Engineer: The target is a DUF1492 domain-containing protein from Limosilactobacillus: MDSKTIIRNLRGFFKVDYRSIYLRSGVWAKREIKNRRAESKQCLKCFLAIEQAVGGCTPDHQKIIEYRYLEQQQGQHVIKMLNISKSQYYIHERQALMEFAKHLKAIYPALFQAIMEQGY

The starting design is a 65-residue minibinder: MKNSPRVSAVQVQVLYQYGIPLELKDKDGNVYDIEEMLEAGEFGKLTEESVKKLNKAILEIIKAL

Modelled complex:
Amino acid sequence: MDSKTIIRNLRGFFKVDYRSIYLRSGVWAKREIKNRRAESKQCLKCFLAIEQAVGGCTPDHQKIIEYRYLEQQQGQHVIKMLNISKSQYYIHERQALMEFAKHLKAIYPALFQAIMEQGY
Amino acid sequence: MKNSPRVSAVQVQVLYQYGIPLELKDKDGNVYDIEEMLEAGEFGKLTEESVKKLNKAILEIIKAL
């Protein structure tokens, strides 16, 4: 699978499905995790795997993914916060997504495969 | 090593809810359990060994889910 396809699917995943996974994971809910429904536990598994994959990235790539994709900030705002050129941002943003993809595939290959098969 | 794991509040919250007994150290030699880390809310001073220990525990939880 080429890098363009991986990047497109990851951008689509963060835009379309990530927020639902985060909200349904219930990670900040006061109920004990063991007492949750299977669907909530599955979302928690996905959310934790995404968090682990981000955490495995270099600090600069973590910032890009956190601001742009986890926090859903606009790209032009992220460029200002990082104080880099627009062209440098897009180079680093693609590299960040490819590094994230590597870690997610290692941590939770079934989730990575599901994202790629969705075809965003 | 450019791919060093990090620690987030989410990871600490999950470890707390699972009751995982971890001993974590910062670079100044201070020792914390998970509840103390959750209350502190600041994780950047943990040793690389402690960060790895914490992330390993999270990976085991992911496998169990």

How does it sit?

Analyst: The structures and outcomes here are a model's predictions, plausible but unverified by measurement. On binder helix 1, Arg6 forms salt bridges with target Glu51 and Glu66, while Val10 and Val14 cover a hydrophobic patch that includes target Phe47 and Leu48. Binder Gln11, and Asn55 from helix 3, hydrogen-bond to target Gln52. Further along, binder Ile58, Leu59, Ile62 and Leu65 lie across a target surface that includes Lys45, Leu48, Gln52 and Ile107.

Engineer: What does the first trial give, with alanine in place of Lys53?

Analyst: Computed binding is about the same. Neither residue keeps a target contact from this spot on helix 3, though binder Arg6 loses its salt bridge to target Glu51. The start remains the incumbent, the best design so far.

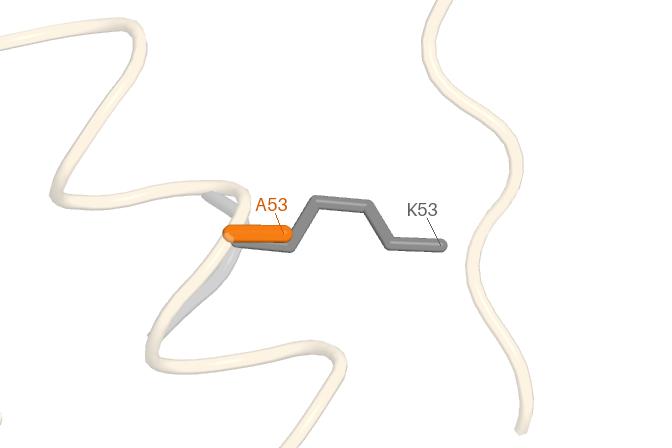
Alanine in place of Lys53, with the old side chain gray, the new orange, and no target residue (otherwise blue) near enough to draw. Here and below, any dashes link polar atoms that lie close in one sampled model; the text follows the consensus of the predictions, so the two can differ.

Engineer: And valine in place of Ile62?

Analyst: Predicted binding holds level. The shorter side chain no longer reaches target Gln52, but the residue keeps its packing against Leu48 and backbone hydrogen bond to Lys45, which seems enough here.

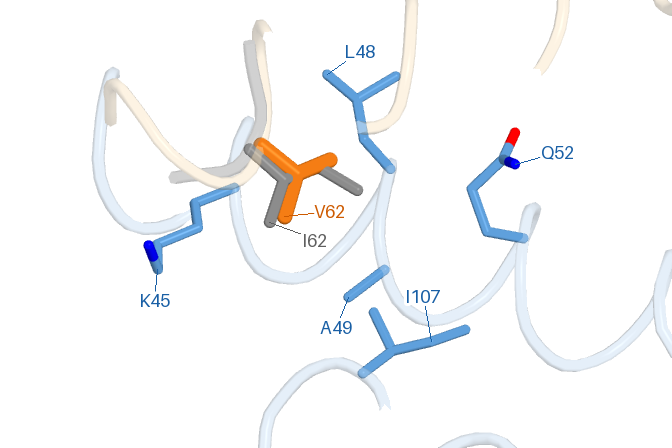
Valine in place of Ile62, with target Lys45, Leu48 and Gln52.

Engineer: What about leucine in place of Gln17 with glutamine in place of Ile58?

Analyst: Computed binding goes down sharply. The originals rest against target Ile33 and Gln52 respectively, and the variant cannot be placed reliably. Either substitution could be responsible.

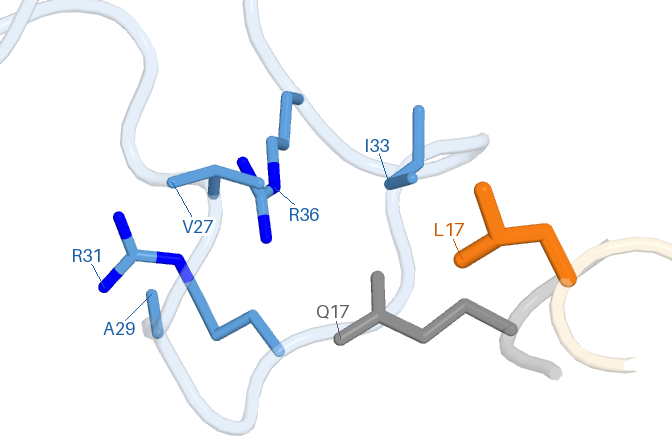
Leucine in place of Gln17, overlaid on the earlier pose, with target Val27, Ile33 and Arg36.

Engineer: Lysine in place of Arg6?

Analyst: It is computed to be neutral. Lysine only grazes target Gly55 and Gln62, giving up arginine's salt bridges and its hydrogen bond to Gln62. Those bonds may matter less than they appear to.

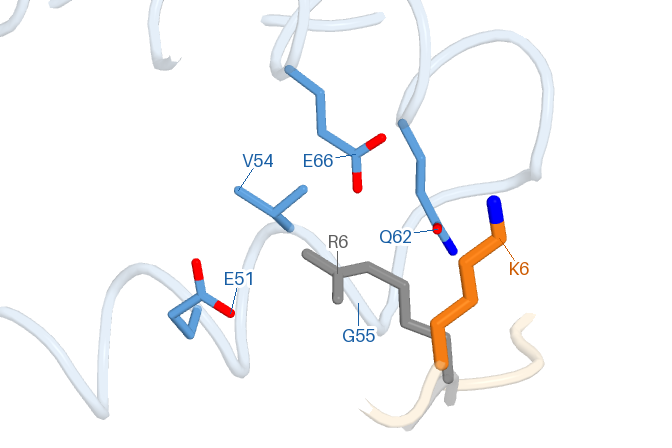
Lysine in place of Arg6, with target Glu51, Gln62 and Glu66.

Engineer: How do tyrosine in place of Gln13 and serine in place of Leu59 fare?

Analyst: The variant is predicted to bind more weakly. Gln13 on helix 1 only brushes target Val27, whereas tyrosine lies against Lys30 and hydrogen-bonds to the backbone of Lys30 and Arg31. Serine trades packing on target Ile107 for a hydrogen bond to Gln52, which loses its contacts with binder Gln11 and Ile58. That disturbance may outweigh tyrosine's additions.

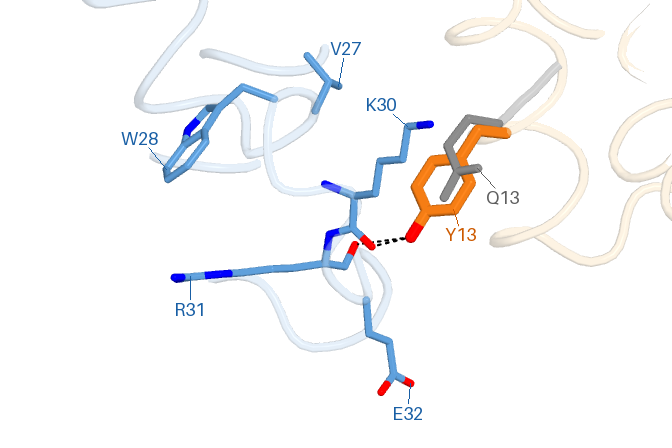
Tyrosine in place of Gln13, with target Val27, Lys30 and Arg31.

Engineer: And threonine in place of Leu59, alone?

Analyst: Computed binding goes down. Threonine also leaves target Ile107 to bond with Gln52. Binder Tyr18 gains contact with target Lys34, but binder Asn55 and Ile62 lose their hydrogen bonds. A new polar partner for Gln52 may compete with existing ones.

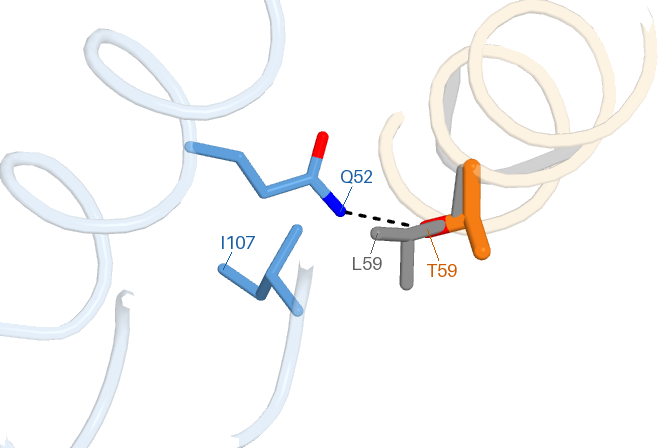
Threonine in place of Leu59, with target Gln52 and Ile107.

Engineer: What comes of asparagine in place of Gln11 with leucine in place of Asn55?

Analyst: The pair is computed to be strongly unfavorable, with no dependable placement on the target. Both originals hydrogen-bond to target Gln52. Shortening one and making the other nonpolar plausibly undoes that arrangement, though their effects cannot be separated.

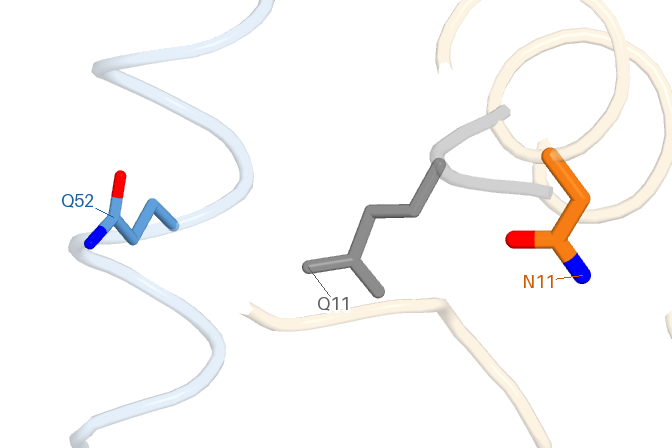
Asparagine in place of Gln11, with target Gln52.

Engineer: Threonine in place of Ile62?

Analyst: This is predicted to bind far more weakly, and its position on the target becomes uncertain. Threonine is shaped like the valine this design tolerates, with a hydroxyl replacing a methyl. Polarity beside target Leu48 is therefore the likely problem.

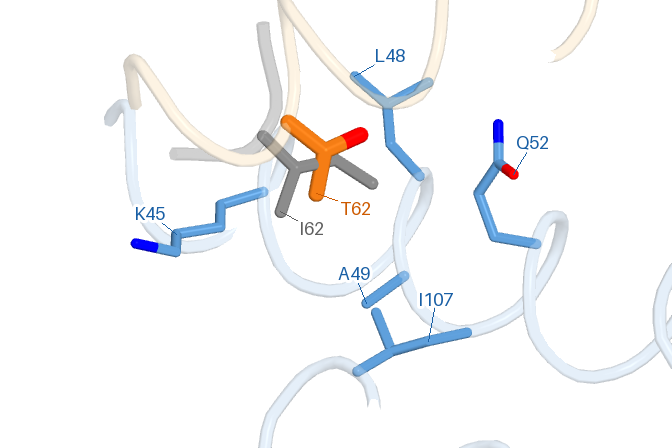
Threonine in place of Ile62, with target Lys45, Leu48 and Gln52.

Engineer: What about threonine in place of Asp33, together with alanine in place of Lys53?

Analyst: Computed binding goes up, and the pair is carried forward as the new incumbent. Neither loop position 33 nor position 53 holds a target contact before or after, so contacts don't explain the gain. Alanine alone is neutral, which points to Thr33 or the combination.

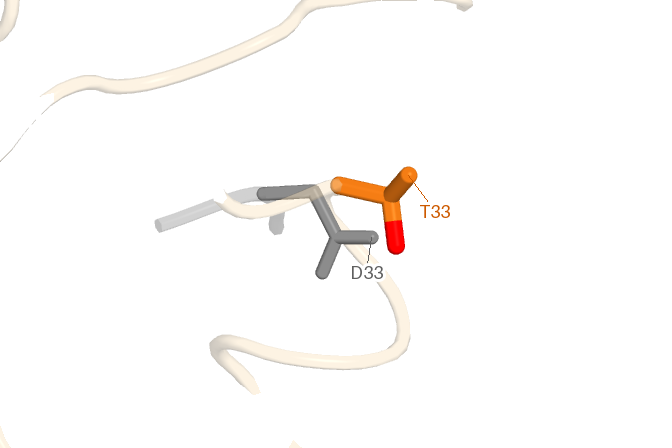
Threonine in place of Asp33, with no target residue near enough to draw.

Engineer: On that incumbent, what does arginine in place of Leu59 do?

Analyst: It is computed to be unfavorable. Arginine still touches target Ile107 and adds packing and a hydrogen bond with Gln52, while binder Asn3 and Ser4 gain contacts. But binder Gln11 loses its bond to target Gln52, and Ile62 its bond to target Lys45. Reaching Ile107 is apparently not enough.

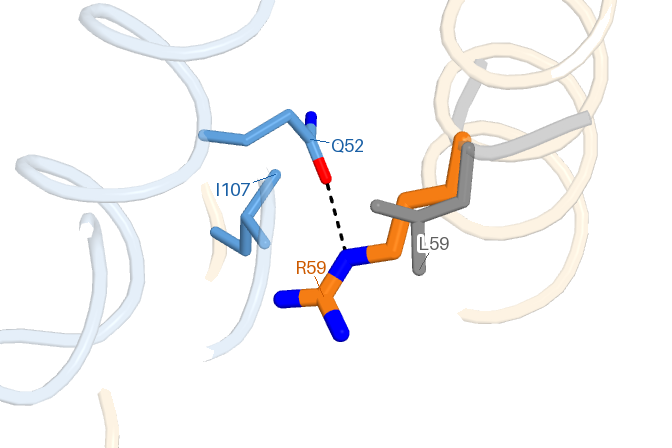
Arginine in place of Leu59, with target Gln52 and Ile107.

Engineer: Asparagine in place of Lys2?

Analyst: Predicted binding hardly moves, so the incumbent stays. Lysine in this N-terminal loop has no lasting contact, and asparagine only skims target Thr58.

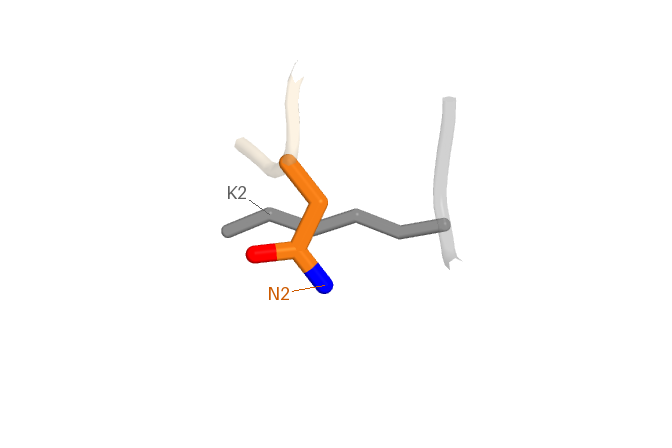
Asparagine in place of Lys2, with the old binder overlaid on the new pose and no target residue near enough to draw.

Engineer: How does threonine in place of Leu59 fare in this background?

Analyst: Computed binding goes down steeply. Again, packing on target Ile107 gives way to a hydrogen bond with Gln52. Binder Gln11 and Asn55 lose their existing bonds to that residue, although Asn55 gains a backbone one. This too suggests competition around Gln52.

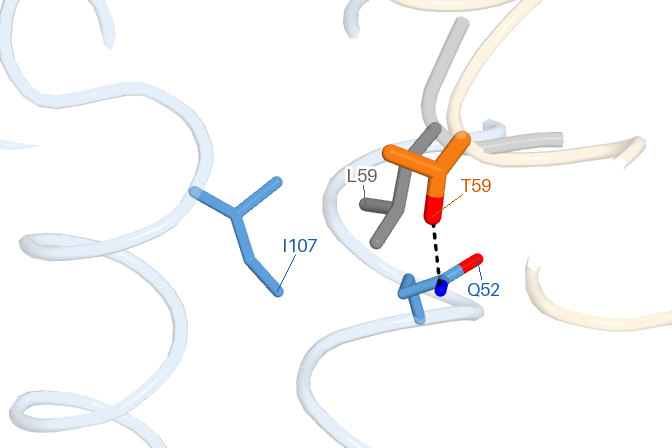
Threonine in place of Leu59, beside target Gln52 and Ile107.

Engineer: And isoleucine in place of Val14 with proline in place of Ile58?

Analyst: The variant is predicted to bind much more weakly. The originals sit against target Leu48 and Gln52 respectively, and no trustworthy arrangement emerges for their replacements. Proline lacks a backbone amide hydrogen and could distort helix 3, but added bulk at 14 may contribute.

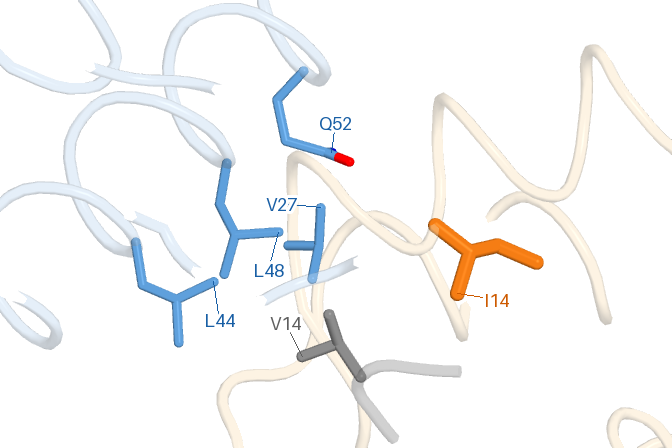
Isoleucine in place of Val14, overlaid on the earlier pose, with target Val27, Leu44 and Leu48.

Engineer: Histidine in place of Arg6?

Analyst: Computed binding is essentially unchanged. Histidine stays against target Gly55 without the salt bridges to Glu51 and Glu66, and binder Ser8 gains a hydrogen bond to Glu51. As with lysine, the bridges look dispensable, but the incumbent keeps arginine.

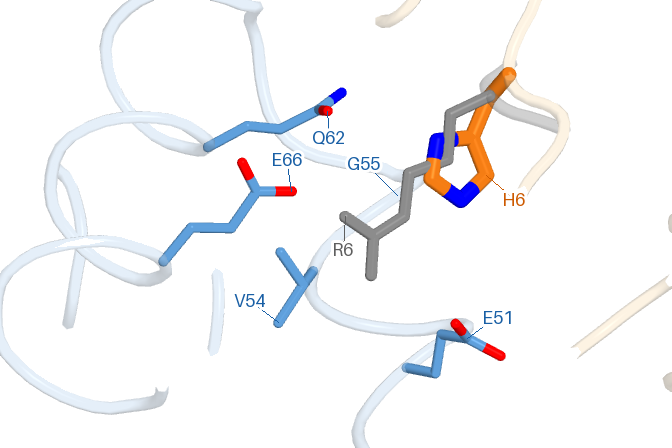
Histidine in place of Arg6, with target Glu51, Gly55 and Glu66.

Engineer: What about glutamine in place of Ser8?

Analyst: It is computed to be favorable and joins the incumbent. Serine here only brushes target Glu51, and glutamine has no stable contact, so the effect may be indirect. Binder Met1 gains packing on target Gly55, while binder Ser4 and Arg6 hydrogen-bond to target Glu66 and Tyr18 respectively. In exchange, Arg6 loses its Gly55 contact and Glu66 bridge, and binder Val10 leaves target Val27.

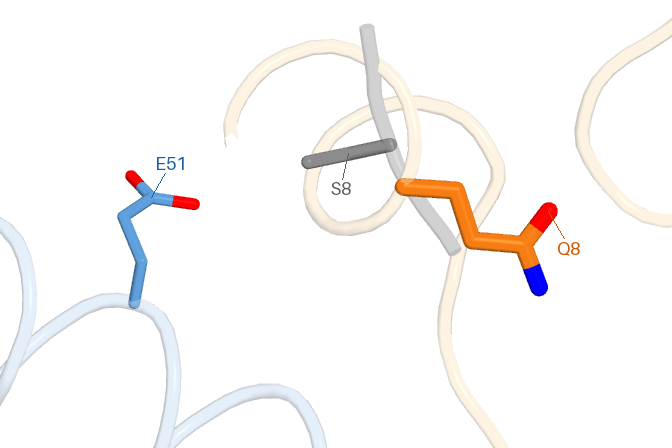
Glutamine in place of Ser8, with target Glu51.

Engineer: With Gln8 present, what does asparagine in place of Lys2 give?

Analyst: This design is predicted to bind more tightly and becomes the incumbent. Lys2 has a backbone hydrogen bond to target Gln62, whereas asparagine settles against target Gly55 as binder Met1 leaves it. The same substitution is neutral with Ser8, so Gln8 may position the loop to benefit.

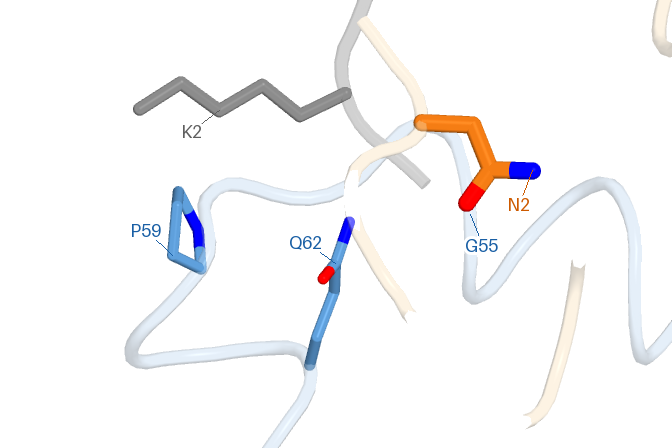
Asparagine in place of Lys2, with target Gly55, Pro59 and Gln62.

Engineer: Lysine in place of Tyr16?

Analyst: There is no appreciable change in predicted binding, and tyrosine stays. Lysine drops the contact with target Arg31. Nearby on helix 1, Gln13 and Gln17 lose bonds to the target backbone, while binder Gln13 and Tyr18 gain packing on target Val27 and Ile33, perhaps compensating.

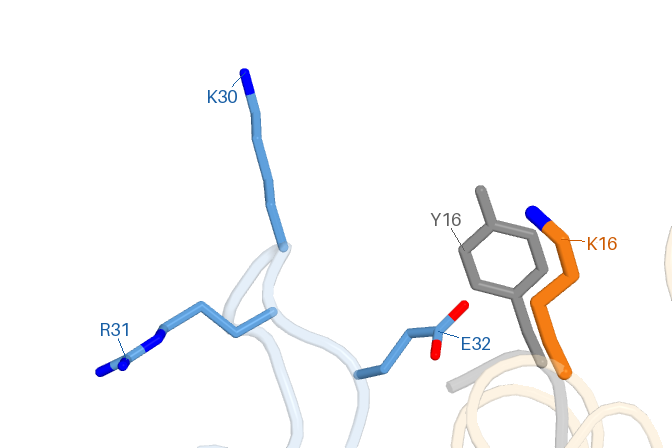
Lysine in place of Tyr16, with target Lys30, Arg31 and Glu32.

Engineer: How about leucine in place of Val14 with glutamate in place of Leu65?

Analyst: Computed binding goes down, and the binder sits differently. Position 14 extends its contacts from target Leu48 to Lys41, Leu44 and Lys45, the patch that the binder's terminal Leu65 otherwise covers. Glutamate finds no lasting partner despite those lysines. Neither substitution can be blamed alone.

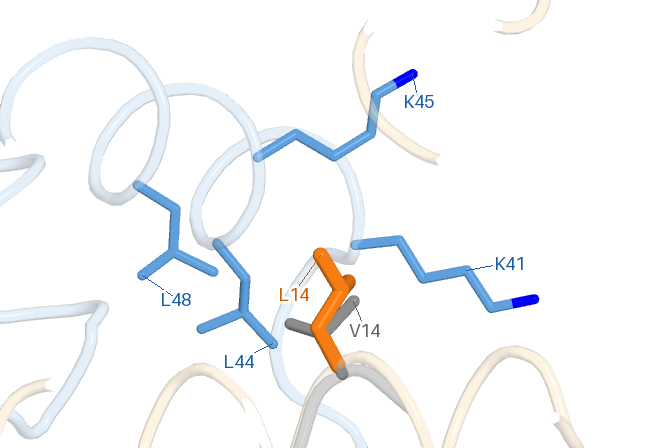
Leucine in place of Val14, with the old binder overlaid on the new pose, beside target Lys41, Leu44, Lys45 and Leu48.

Engineer: And valine in place of Ile62 on this incumbent?

Analyst: It is computed to be strongly unfavorable, although it is neutral in the starting design. Both residues pack against target Leu48 and keep the backbone bond to Lys45, so the contacts leave the drop unexplained.

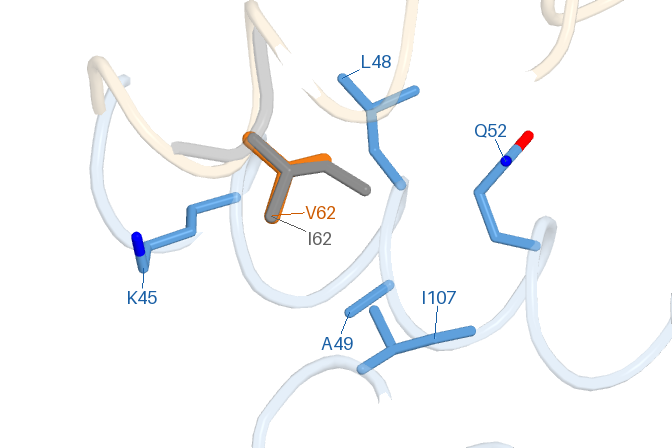
Valine in place of Ile62, beside target Lys45, Leu48 and Ile107.

Engineer: Which design is best overall?

Analyst: The one carrying Asn2, Gln8, Thr33 and Ala53, predicted to bind far more tightly than the start: MNNSPRVQAVQVQVLYQYGIPLELKDKDGNVYTIEEMLEAGEFGKLTEESVKALNKAILEIIKAL

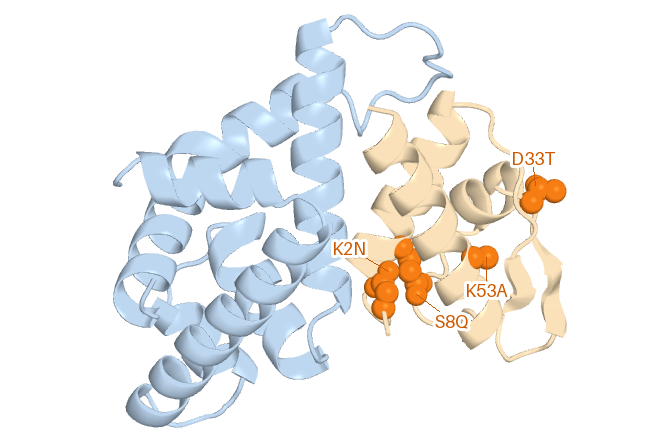
The final complex, with the target pale blue, the binder pale orange and side chains that differ from the start as orange spheres.

Engineer: What does this target want from a binder?

Analyst: The predictions favor hydrophobic cover along the target helix from Lys41 to Gly55, supplied by binder Val7, Val10, Val14, Tyr18, Ile58, Ile62 and Leu65. Isoleucine is the safest choice at 62, where threonine is costly and valine's effect depends on the rest of the design.

They also favor keeping the polar arrangement around target Gln52, with binder Gln11 as its hydrogen-bond partner. Leucine is preferred at 59, even though it is not among the final design's contacts. Every polar replacement tried there bonds to Gln52, other bonds are lost, and computed binding falls. Beside the hydrophobic patch, binder Gln13 and Gln17 offer amides to the backbone of the target loop around Ala29.

The binder's N-terminal end is more forgiving. Position 6 accepts lysine or histidine, and the predictions favor Gln8, then Asn2 alongside it, as well as Thr33 with Ala53 away from the interface. They argue against polar residues at 59 and 62, and against the paired substitutions tried at 11 and 55, 17 and 58, 14 and 58, and 14 and 65, where individual effects remain unresolved.